# Nanobody replacements against a *Haloactinopolyspora* family I36 peptidase inhibitor

The target was a family I36 peptidase inhibitor from *Haloactinopolyspora*, possibly one domain of the protein.

Target sequence: MPHPPRSRLLTTLLAVAAVTMTTATAAHATPGDEPSAGTPSGPLAAEMSRALELRPGGVQVSDNAMAWDGGDVVLVWPDPGAEAAPAGLGANVRTDLVERMDLDDALAQSAPAQSAPSDAAPSDGAAADGVSTMGDWRTCSPGYYCFYTGTYYNGSRLQFRTRCSGGAGAWGFSNVTSSWVNRNYNMIVRAYDYKGGRWLWTMRPGAMDTYVGSSDNNEMSYFRCQYV

Starting nanobody, numbered sequentially along the chain: QVQLVEYGGGSVQAGGYLRLSCVASGSVSSIYDAGWYRQAPGKERELVASIEDDGTINYADSVKGRFTISRDNAKNTVYLQMNSLKPEDTAVYYCAASFLYAGVGKYWGQGTQVTVSS

Computed backbone of the complex, before any changes:
């Protein structure tokens, strides 16, 4: 018997029926089946709680990651003190949720974290302003397009699989993007300072940018796609 | 290497008109999305107009009805027709464009001066 409550889409009606009786019927409440959206835990719990206040319905899937919309949207934070979010979903991945939310592609990058010694950092970006170490574009999951709060793919990573448009503020990403990667080969994604506003950049399938430039840095708050 | 070059800048009296062009060359194929920006002394660079491959056009409020962006894909060129020019339109005008096969999301031209005198 599955642990979490079932048929989440229908619980609204059942909840009304359950209110009529304290016995509501042992029936259906099986908490283990539904993703846990209520209480983030671990070293990033505060960040995740703020994200949930902004956009309800997020599910913590690891120590570093929260997913919305059945895995269509994933936000990954760096460990405290780290410059870059981990590949994949980071530490302590809830493998039951990976299956239920179809996160196999998002998880796919969890393995390669040991390959980059610090002396491999590129010289052109690392020396300019005492800039952080170079991140890795491969942290953007296959099939997603990704926005990063830091240059060179550092900082938090917000990634989308099929969503074609949206306000980045719904996930706390208004005016914070400094670099991006598009690994969704079916989409061209355009960035704007707001809906109907200034065009900032265009993200072609397979393209990426280590730094969007000083005039556009931290300006994006709306995006939309064109299918190819 | 991608190059964007602006043409058509110059000096004109208020009420006059100018037409800017931006020609893309180098090893890239065609302009995909494009725009015109301007920067007056002491001010931040601002969008003037943009034209996207899907036909979407946007104008800054300060130029709506006076400026028209257009493109000629066969010539890999983007235009800005500037009518009813005002002294506050004085700025360096920059072309910006994305390309179907090039890696970054926006490339910049070197800019062309537009000066509108009363």
């Amino acid at each position: 018997m599955p642990h979490p409550p079932r048929s989440r889409l229908l619980t609204t009606l059942l909840a009304v029926a359950a209110v009529t009786m304290t016995t509501a019927t042992a029936a259906h409440a099986t908490p283990g089946d539904e993703p846990s959206a209520g209480t983030p835990s671990g070293p990033l719990a505060a960040e995740m709680s703020r994200a949930l206040e902004l956009r309800p319905g997020g599910v913590q899937v690891s120590d570093n990651a929260m997913a919305w919309d059945g895995g269509d949207v994933v936000l990954v934070w760096p460990d405290p003190g780290a410059e870059a979010a981990p590949a994949g979903l980071g530490a302590n991945v809830r493998t039951d949720l990976v299956e239920r939310m179809d996160l196999d592609d998002a998880l796919a990058q969890s393995a390669p974290a040991q390959s980059a010694p610090s002396d491999a950092a590129p010289s052109d970006g690392a020396a300019a302003d005492g800039v952080s170490t170079m991140g890795d574009w491969r942290t953007c999951s296959p099939g997603y397009y990704c926005f990063y709060t830091g240059t060179y793919y550092n900082g938090s990573r917000l990634q989308f699989r099929t969503r074609c448009s949206g306000g980045a503020g719904a996930w706390g990403f208004s005016n914070v993007t400094s670099s991006w990667v598009n690994r969704n080969y079916n989409m061209i994604v355009r960035a704007y300072d707001y809906k109907g506003g200034r065009w900032l950049w265009t993200m072609r399938p397979g393209a990426m940018d280590t730094y969007v430039g000083s005039s556009d840095n931290n300006e994006m708050s709306y995006f939309r796609c064109q299918y190819v | 290497q991608v190059q964007l070059v602006e043409y058509g800048g110059g000096s004109v009296q208020a009420g006059g008109y100018l037409r800017l062009s931006c020609v893309a060359s180098g090893s890239v194929s065609s302009i995909y999305d494009a725009g015109w920006y301007r920067q007056a002394p002491g001010k931040e660079r601002e969008l003037v107009a943009s034209i996207e491959d899907d036909g979407t056009i946007n104008y800054a409020d300060s130029v709506k009805g006076r400026f028209t962006i257009s493109r000629d894909n066969a010539k890999n060129t983007v235009y800005l027709q500037m009518n009813s020019l005002k002294p506050e339109d004085t700025a360096v005008y920059y072309c910006a464009a994305s390309f179907l096969y090039a890696g970054v999301g926006k490339y910049w031209g070197q800019g062309t001066q537009v000066t509108v005198s009363s």

All structures and binding changes were computational predictions, not laboratory measurements.

## Ser98 to Asn and Leu100 to Trp

In the nanobody's CDR3, Ser98 lay at the edge of target Trp199 and Thr202, and Leu100 made a backbone hydrogen bond to target Arg204. Predicted affinity fell sharply relative to the starting design, which remained the parent sequence. No reliable complex was obtained. Either larger side chain may have disturbed the loop.

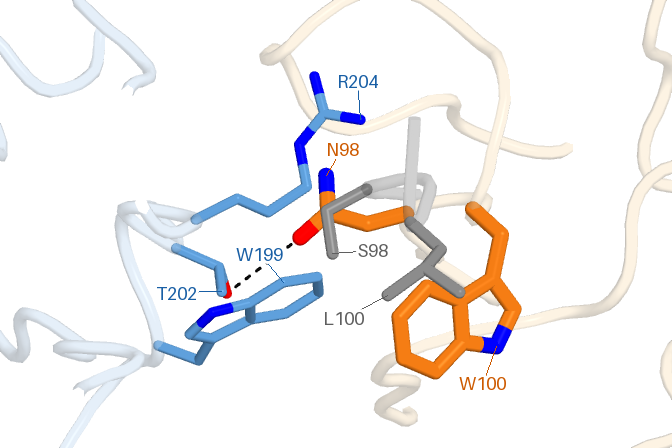
Ser98 to Asn and Leu100 to Trp near target Trp199, Thr202 and Arg204, with old side chains gray, new ones orange and target residues blue. The close-ups each come from a single predicted structure, whose polar contacts are dashed; a bond that most other predictions lack is treated as absent in the text.

## Asn58 to Ser and Ala97 to Tyr

Asn58 in CDR2 hydrogen-bonded to the backbone of target Gly197, while Ala97 in CDR3 grazed target Trp199. The mutant was a much poorer predicted binder, and its placement was uncertain. Serine may have been too short to keep the bond, or tyrosine too bulky for its site.

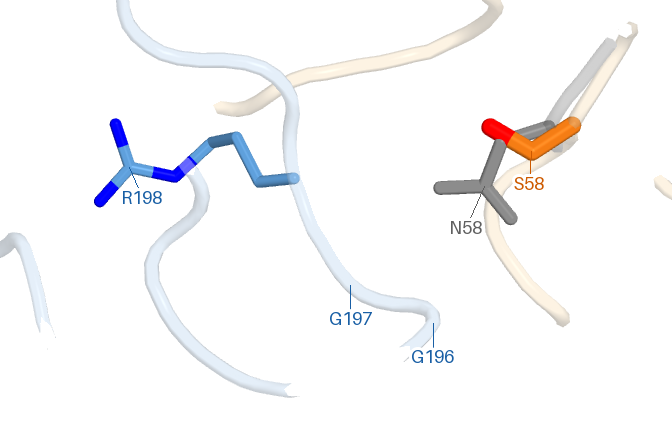
Asn58 to Ser, overlaid on the parent pose, with target Gly196, Gly197 and Arg198.

## Gly105 to Gln

Gly105 in CDR3 shared a backbone-to-backbone hydrogen bond with target Thr202. With glutamine, the nanobody was predicted to bind far more weakly and had no well-defined position. Glycine lets two main chains approach closely and adopts angles difficult for other residues, and either property could have mattered.

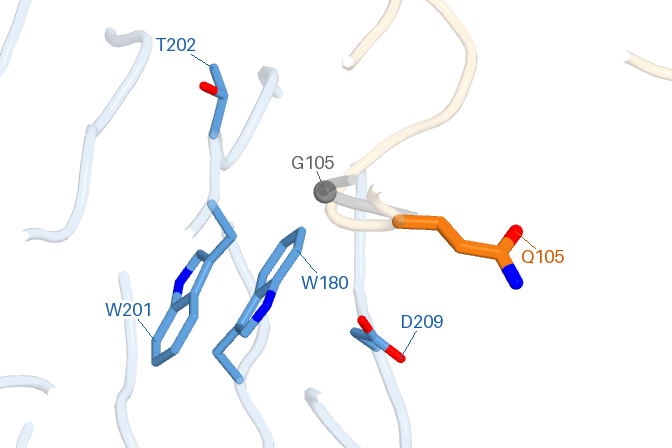
Gly105 to Gln, overlaid on the parent pose, with target Trp180, Trp201, Thr202 and Asp209.

## Gly105 to Ile

The same glycine, paired with the main chain of target Thr202, was replaced with a branched hydrophobic residue. Predicted affinity again fell steeply, without a dependable docking. Polar and nonpolar replacements thus behaved alike, suggesting little tolerance for a sizeable side chain here.

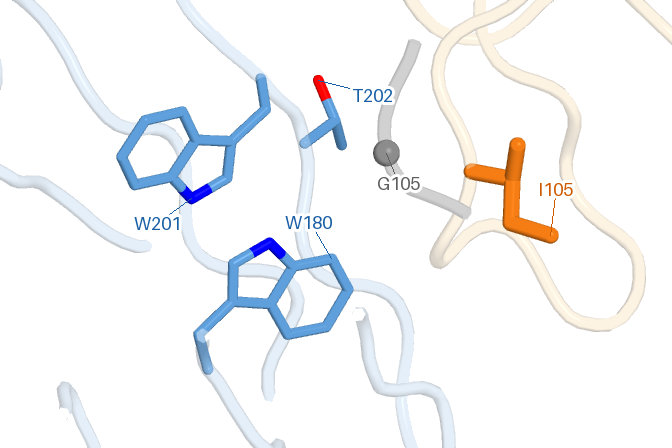
Gly105 to Ile, overlaid on the parent pose, with target Trp180, Trp201 and Thr202.

## Asp33 to Phe and Gly105 to Leu

Asp33 in CDR1 rested against target Arg190, Trp199 and Thr202, forming a salt bridge with the arginine and a hydrogen bond with the threonine. Gly105 bonded to that threonine's backbone. The double mutant was a far poorer predicted binder, with an unresolved binding mode. Phenylalanine could not supply aspartate's polar bonds, but losing the glycine might alone have explained the result.

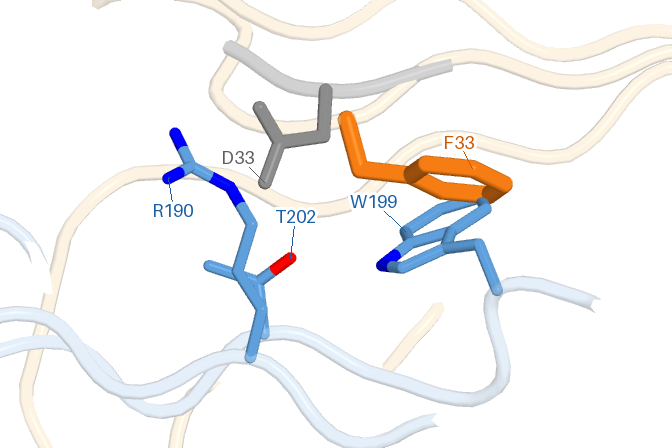
Asp33 to Phe, overlaid on the parent pose, with target Arg190, Trp199 and Thr202.

## Ser50 to His and Leu100 to Phe

Ser50 in CDR2 sat against target Trp199, and the backbone of Leu100 bonded to target Arg204. The two replacements caused a large fall in predicted affinity, and no credible complex emerged. Histidine may have crowded the tryptophan, although its effect was not separated from that of phenylalanine.

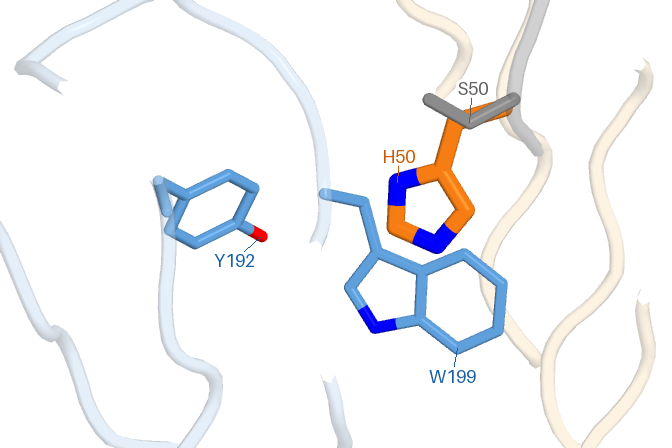
Ser50 to His with target Tyr192 and Trp199.

## Ser50 to Arg

Ser50, the small neighbor of target Trp199, was next replaced alone. This mutant was predicted to bind much more weakly and could not be placed reliably. As with histidine, size was a plausible cause. Arginine also brought positive charge toward an arginine-rich part of the target.

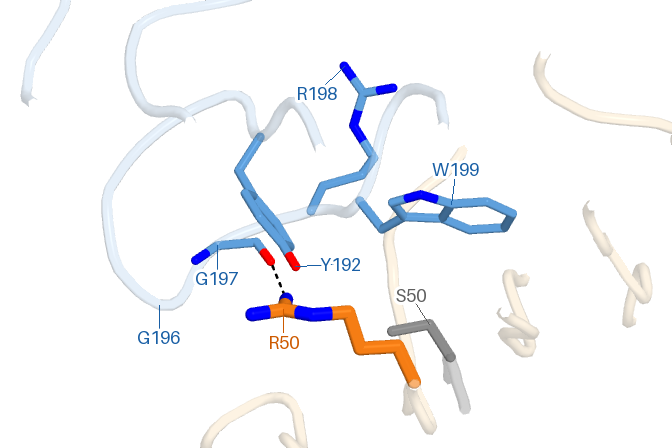
Ser50 to Arg with target Tyr192, Gly196, Gly197, Arg198 and Trp199.

## Asp53 to Ser

Asp53 in CDR2 made only marginal contact with target Arg190 and Gln226. Predicted affinity rose, and the mutant became the parent sequence. Ser53 hydrogen-bonded to Arg190, while nanobody Phe99 and Tyr101 lost their backbone bonds to target Arg204. Nanobody Asp33, Glu52 and Asp54 already formed salt bridges with Arg190, so a neutral hydroxyl may have suited this spot better than another carboxylate.

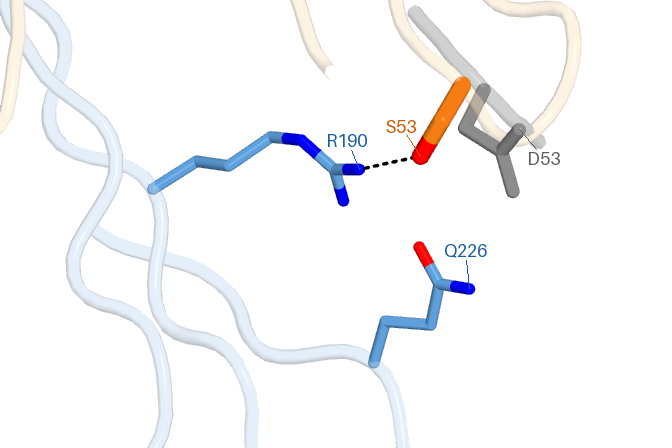
Asp53 to Ser with target Arg190 and Gln226.

## Ala96 to Phe

Ala96, at the base of CDR3, brushed target Trp199. The mutant was a much poorer predicted binder than the Ser53 parent sequence and yielded no trustworthy arrangement. The phenyl ring may have taken up space needed by the tryptophan.

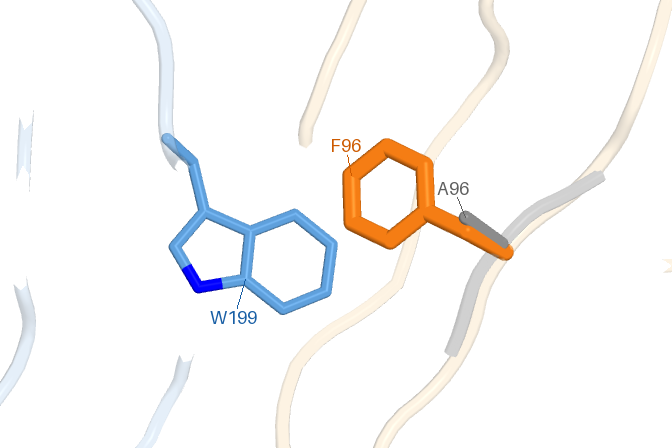
Ala96 to Phe, overlaid on the parent pose, with target Trp199.

## Gly35 to Lys and Leu100 to Glu

Gly35 in CDR1 also bordered target Trp199, and Leu100 held its backbone bond to target Arg204. A steep fall in predicted affinity followed, leaving the binding mode uncertain. A long, charged lysine probably fitted poorly beside the tryptophan, but the glutamate could also have contributed.

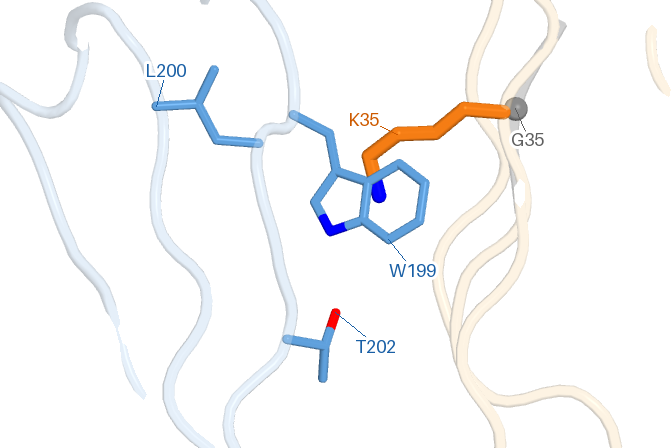
Gly35 to Lys, overlaid on the parent pose, with target Trp199, Leu200 and Thr202.

## Asp33 to Thr and Glu52 to Asp

Asp33 bonded to target Arg190 and Thr202. Glu52 in CDR2 lay against target Arg190 and Tyr192, hydrogen-bonded to the tyrosine, and formed salt bridges with both Arg190 and target Arg224. The mutant was predicted to bind far more weakly, with no convincing orientation. One replacement removed a charge and the other shortened a carboxylate's reach, so either could have disrupted this network.

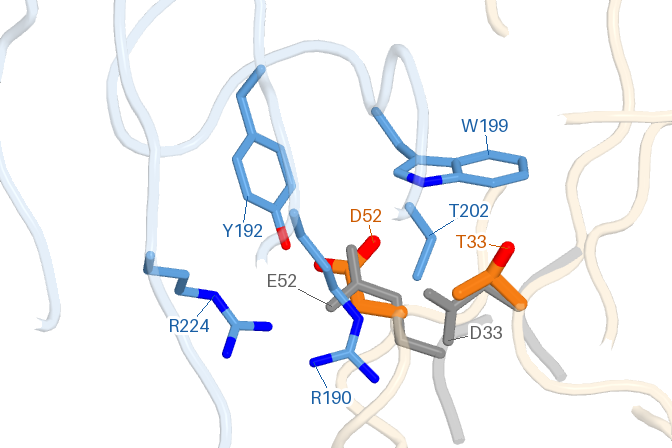
Asp33 to Thr and Glu52 to Asp, overlaid on the parent pose, with target Arg190, Tyr192, Trp199, Thr202 and Arg224.

## Leu100 to Val

Leu100, which bonded to target Arg204 through its main chain, was now replaced alone. The mutant was a better predicted binder and was carried forward with Ser53. Val100 kept the bond, and nanobody Tyr32 gained packing against Arg204, as did Ser50 against target Trp199. The smaller side chain may have let the loops settle more closely. Tryptophan, phenylalanine and glutamate had been tested here only alongside other replacements, so their individual effects remained unknown.

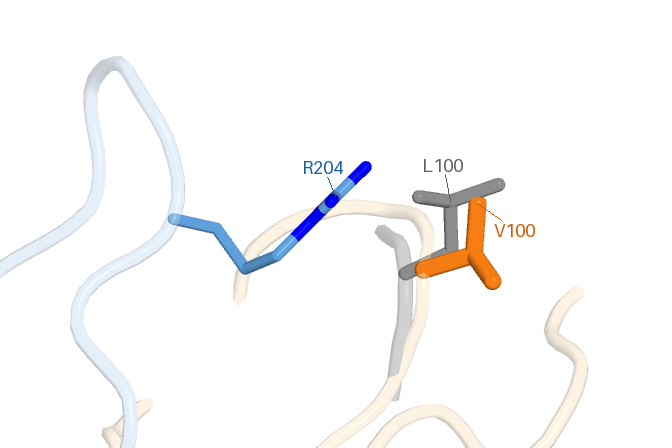
Leu100 to Val with target Arg204.

## Gly103 to Val

Gly103 in CDR3 lightly touched target Trp180, Ala207 and Met208. Valine made predicted affinity fall markedly. Faint contacts with Ala207 and Met208 persisted and that with Trp180 disappeared, a change too small to explain the result. The loop may have needed glycine's backbone freedom.

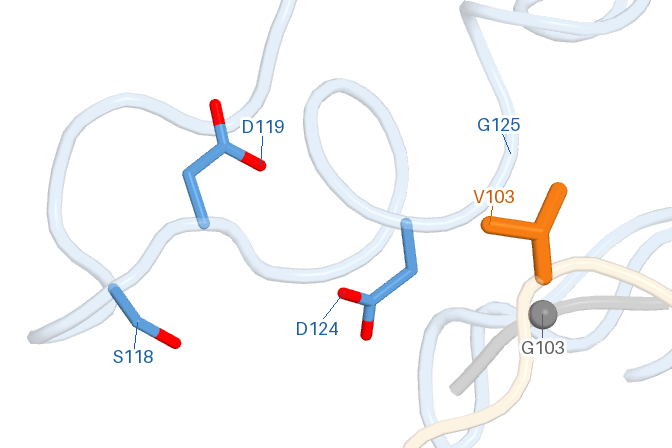
Gly103 to Val with target Ser118, Asp119, Asp124 and Gly125.

## Tyr32 to Phe and Val104 to Lys

Tyr32 in CDR1 packed against target Ile188, Thr202 and Arg204, and Val104 in CDR3 against target Asp209. The double mutant was predicted to bind more tightly and became the new parent sequence. Both residues kept the same partners, so the contacts did not account for the gain. Phenylalanine may have suited the nonpolar Ile188, or lysine the negative Asp209, although no salt bridge appeared there. Neither replacement was tested alone.

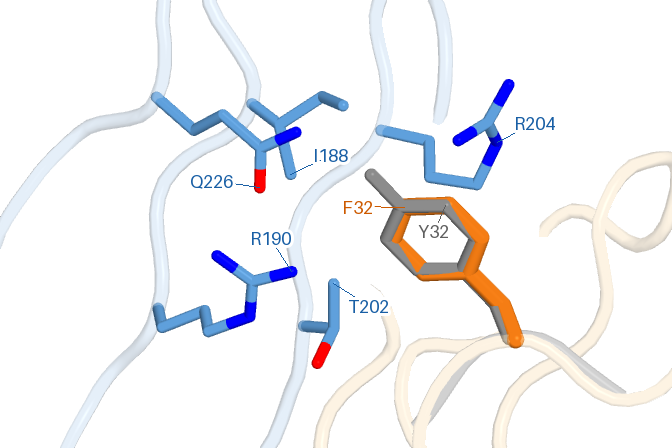
Tyr32 to Phe with target Ile188, Arg190, Thr202, Arg204 and Gln226.

## Asp33 to Leu and Asp54 to Ser

Asp33 engaged target Arg190, Trp199 and Thr202, while Asp54 in CDR2 formed salt bridges with target Arg190 and Arg224. Replacing both gave a far poorer predicted binder that could not be docked with confidence. Losing two negative charges opposite the arginine pair was the likely cause, though their shares were unknown.

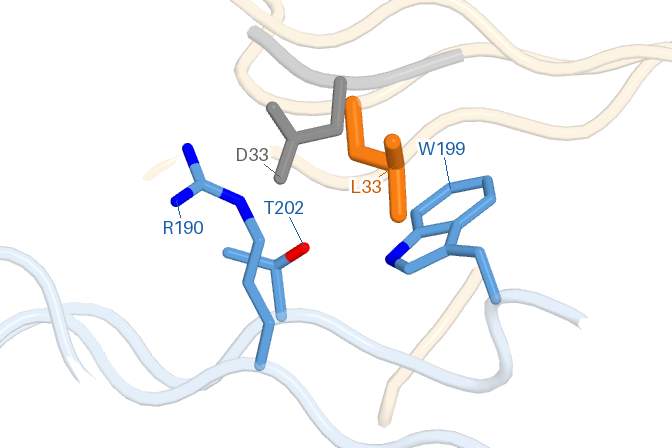
Asp33 to Leu, overlaid on the parent pose, with target Arg190, Trp199 and Thr202.

## Asp33 to Tyr

Asp33, with its salt bridge to target Arg190 and hydrogen bond to target Thr202, was then replaced alone. Predicted affinity fell heavily, and the complex was poorly defined. Tyrosine can hydrogen-bond, but it was probably too large and lacked the charge to pair with arginine.

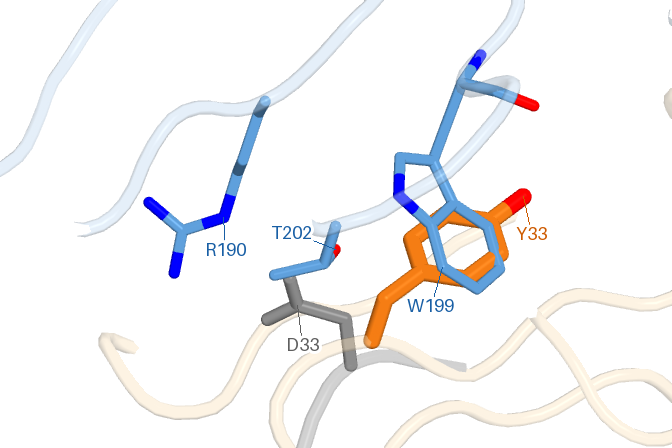
Asp33 to Tyr, overlaid on the parent pose, with target Arg190, Trp199 and Thr202.

## Asp33 to His

Histidine offered a smaller polar ring at the same site among target Arg190, Trp199 and Thr202. This mutant too was predicted to bind much more weakly, without a reliable orientation. Every replacement tried at position 33 had removed the negative charge, consistent with an important role for the salt bridge.

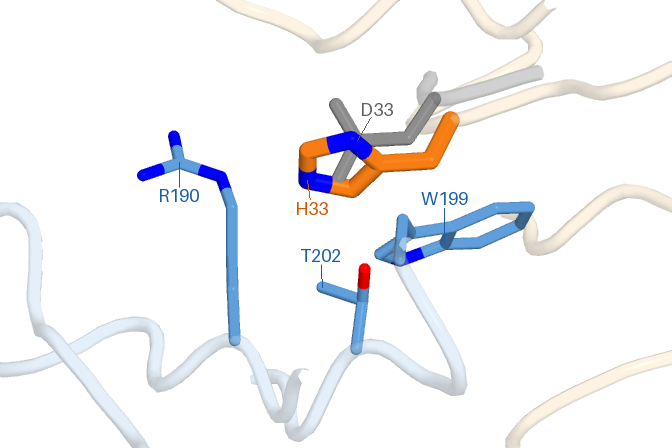
Asp33 to His with target Arg190, Trp199 and Thr202.

## Final design

The best design carried Tyr32 to Phe, Asp53 to Ser, Leu100 to Val and Val104 to Lys. It was a far better predicted binder than the starting nanobody, with a confidently modelled interface.

Final sequence: QVQLVEYGGGSVQAGGYLRLSCVASGSVSSIFDAGWYRQAPGKERELVASIESDGTINYADSVKGRFTISRDNAKNTVYLQMNSLKPEDTAVYYCAASFVYAGKGKYWGQGTQVTVSS

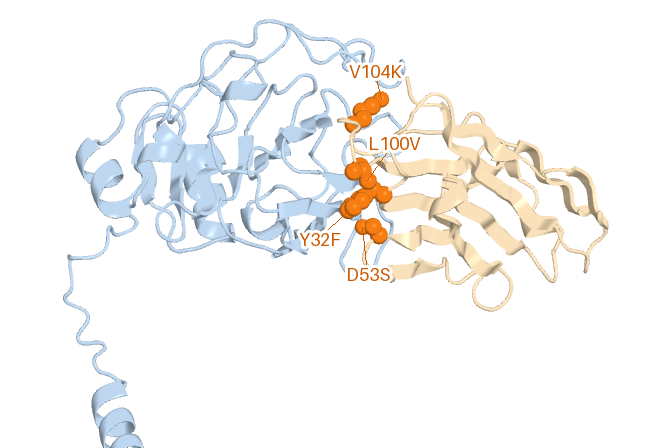
The final complex, with the target pale blue, the nanobody pale orange and side chains that differ from the start as orange spheres.

## What the predictions favor for this target

The predictions favored an acidic patch opposite target Arg190 and Arg224. Nanobody Asp33, Glu52 and Asp54 supplied it, although only Asp33 was tested in isolation. Neutral hydroxyls completed the network, with nanobody Ser53 bonding to Arg190 and Thr56 to Arg224.

Around target Trp199, the models favored keeping nanobody Gly35, Ser50, Ala96, Ala97 and Ser98 small, with the clearest evidence at positions 50 and 96. Framework Tyr37 and Leu47 packed against target Arg198, and Tyr37 and Asn58 bonded to the backbones of target Trp199 and Gly197, respectively.

In CDR3, glycine was favored at positions 103 and 105, the latter pairing with the target backbone at Thr202. Lys106, never varied, bonded to the backbone of target Leu200 and formed a salt bridge with target Asp216. Compact valine was preferred to leucine at position 100. An aromatic ring at position 32 covered target Ile188, and Phe32 was favored in combination with Lys104 beside target Asp209.

The predictions argued against removing the charge of nanobody Asp33, adding bulk around target Trp199, or replacing either of these CDR3 glycines.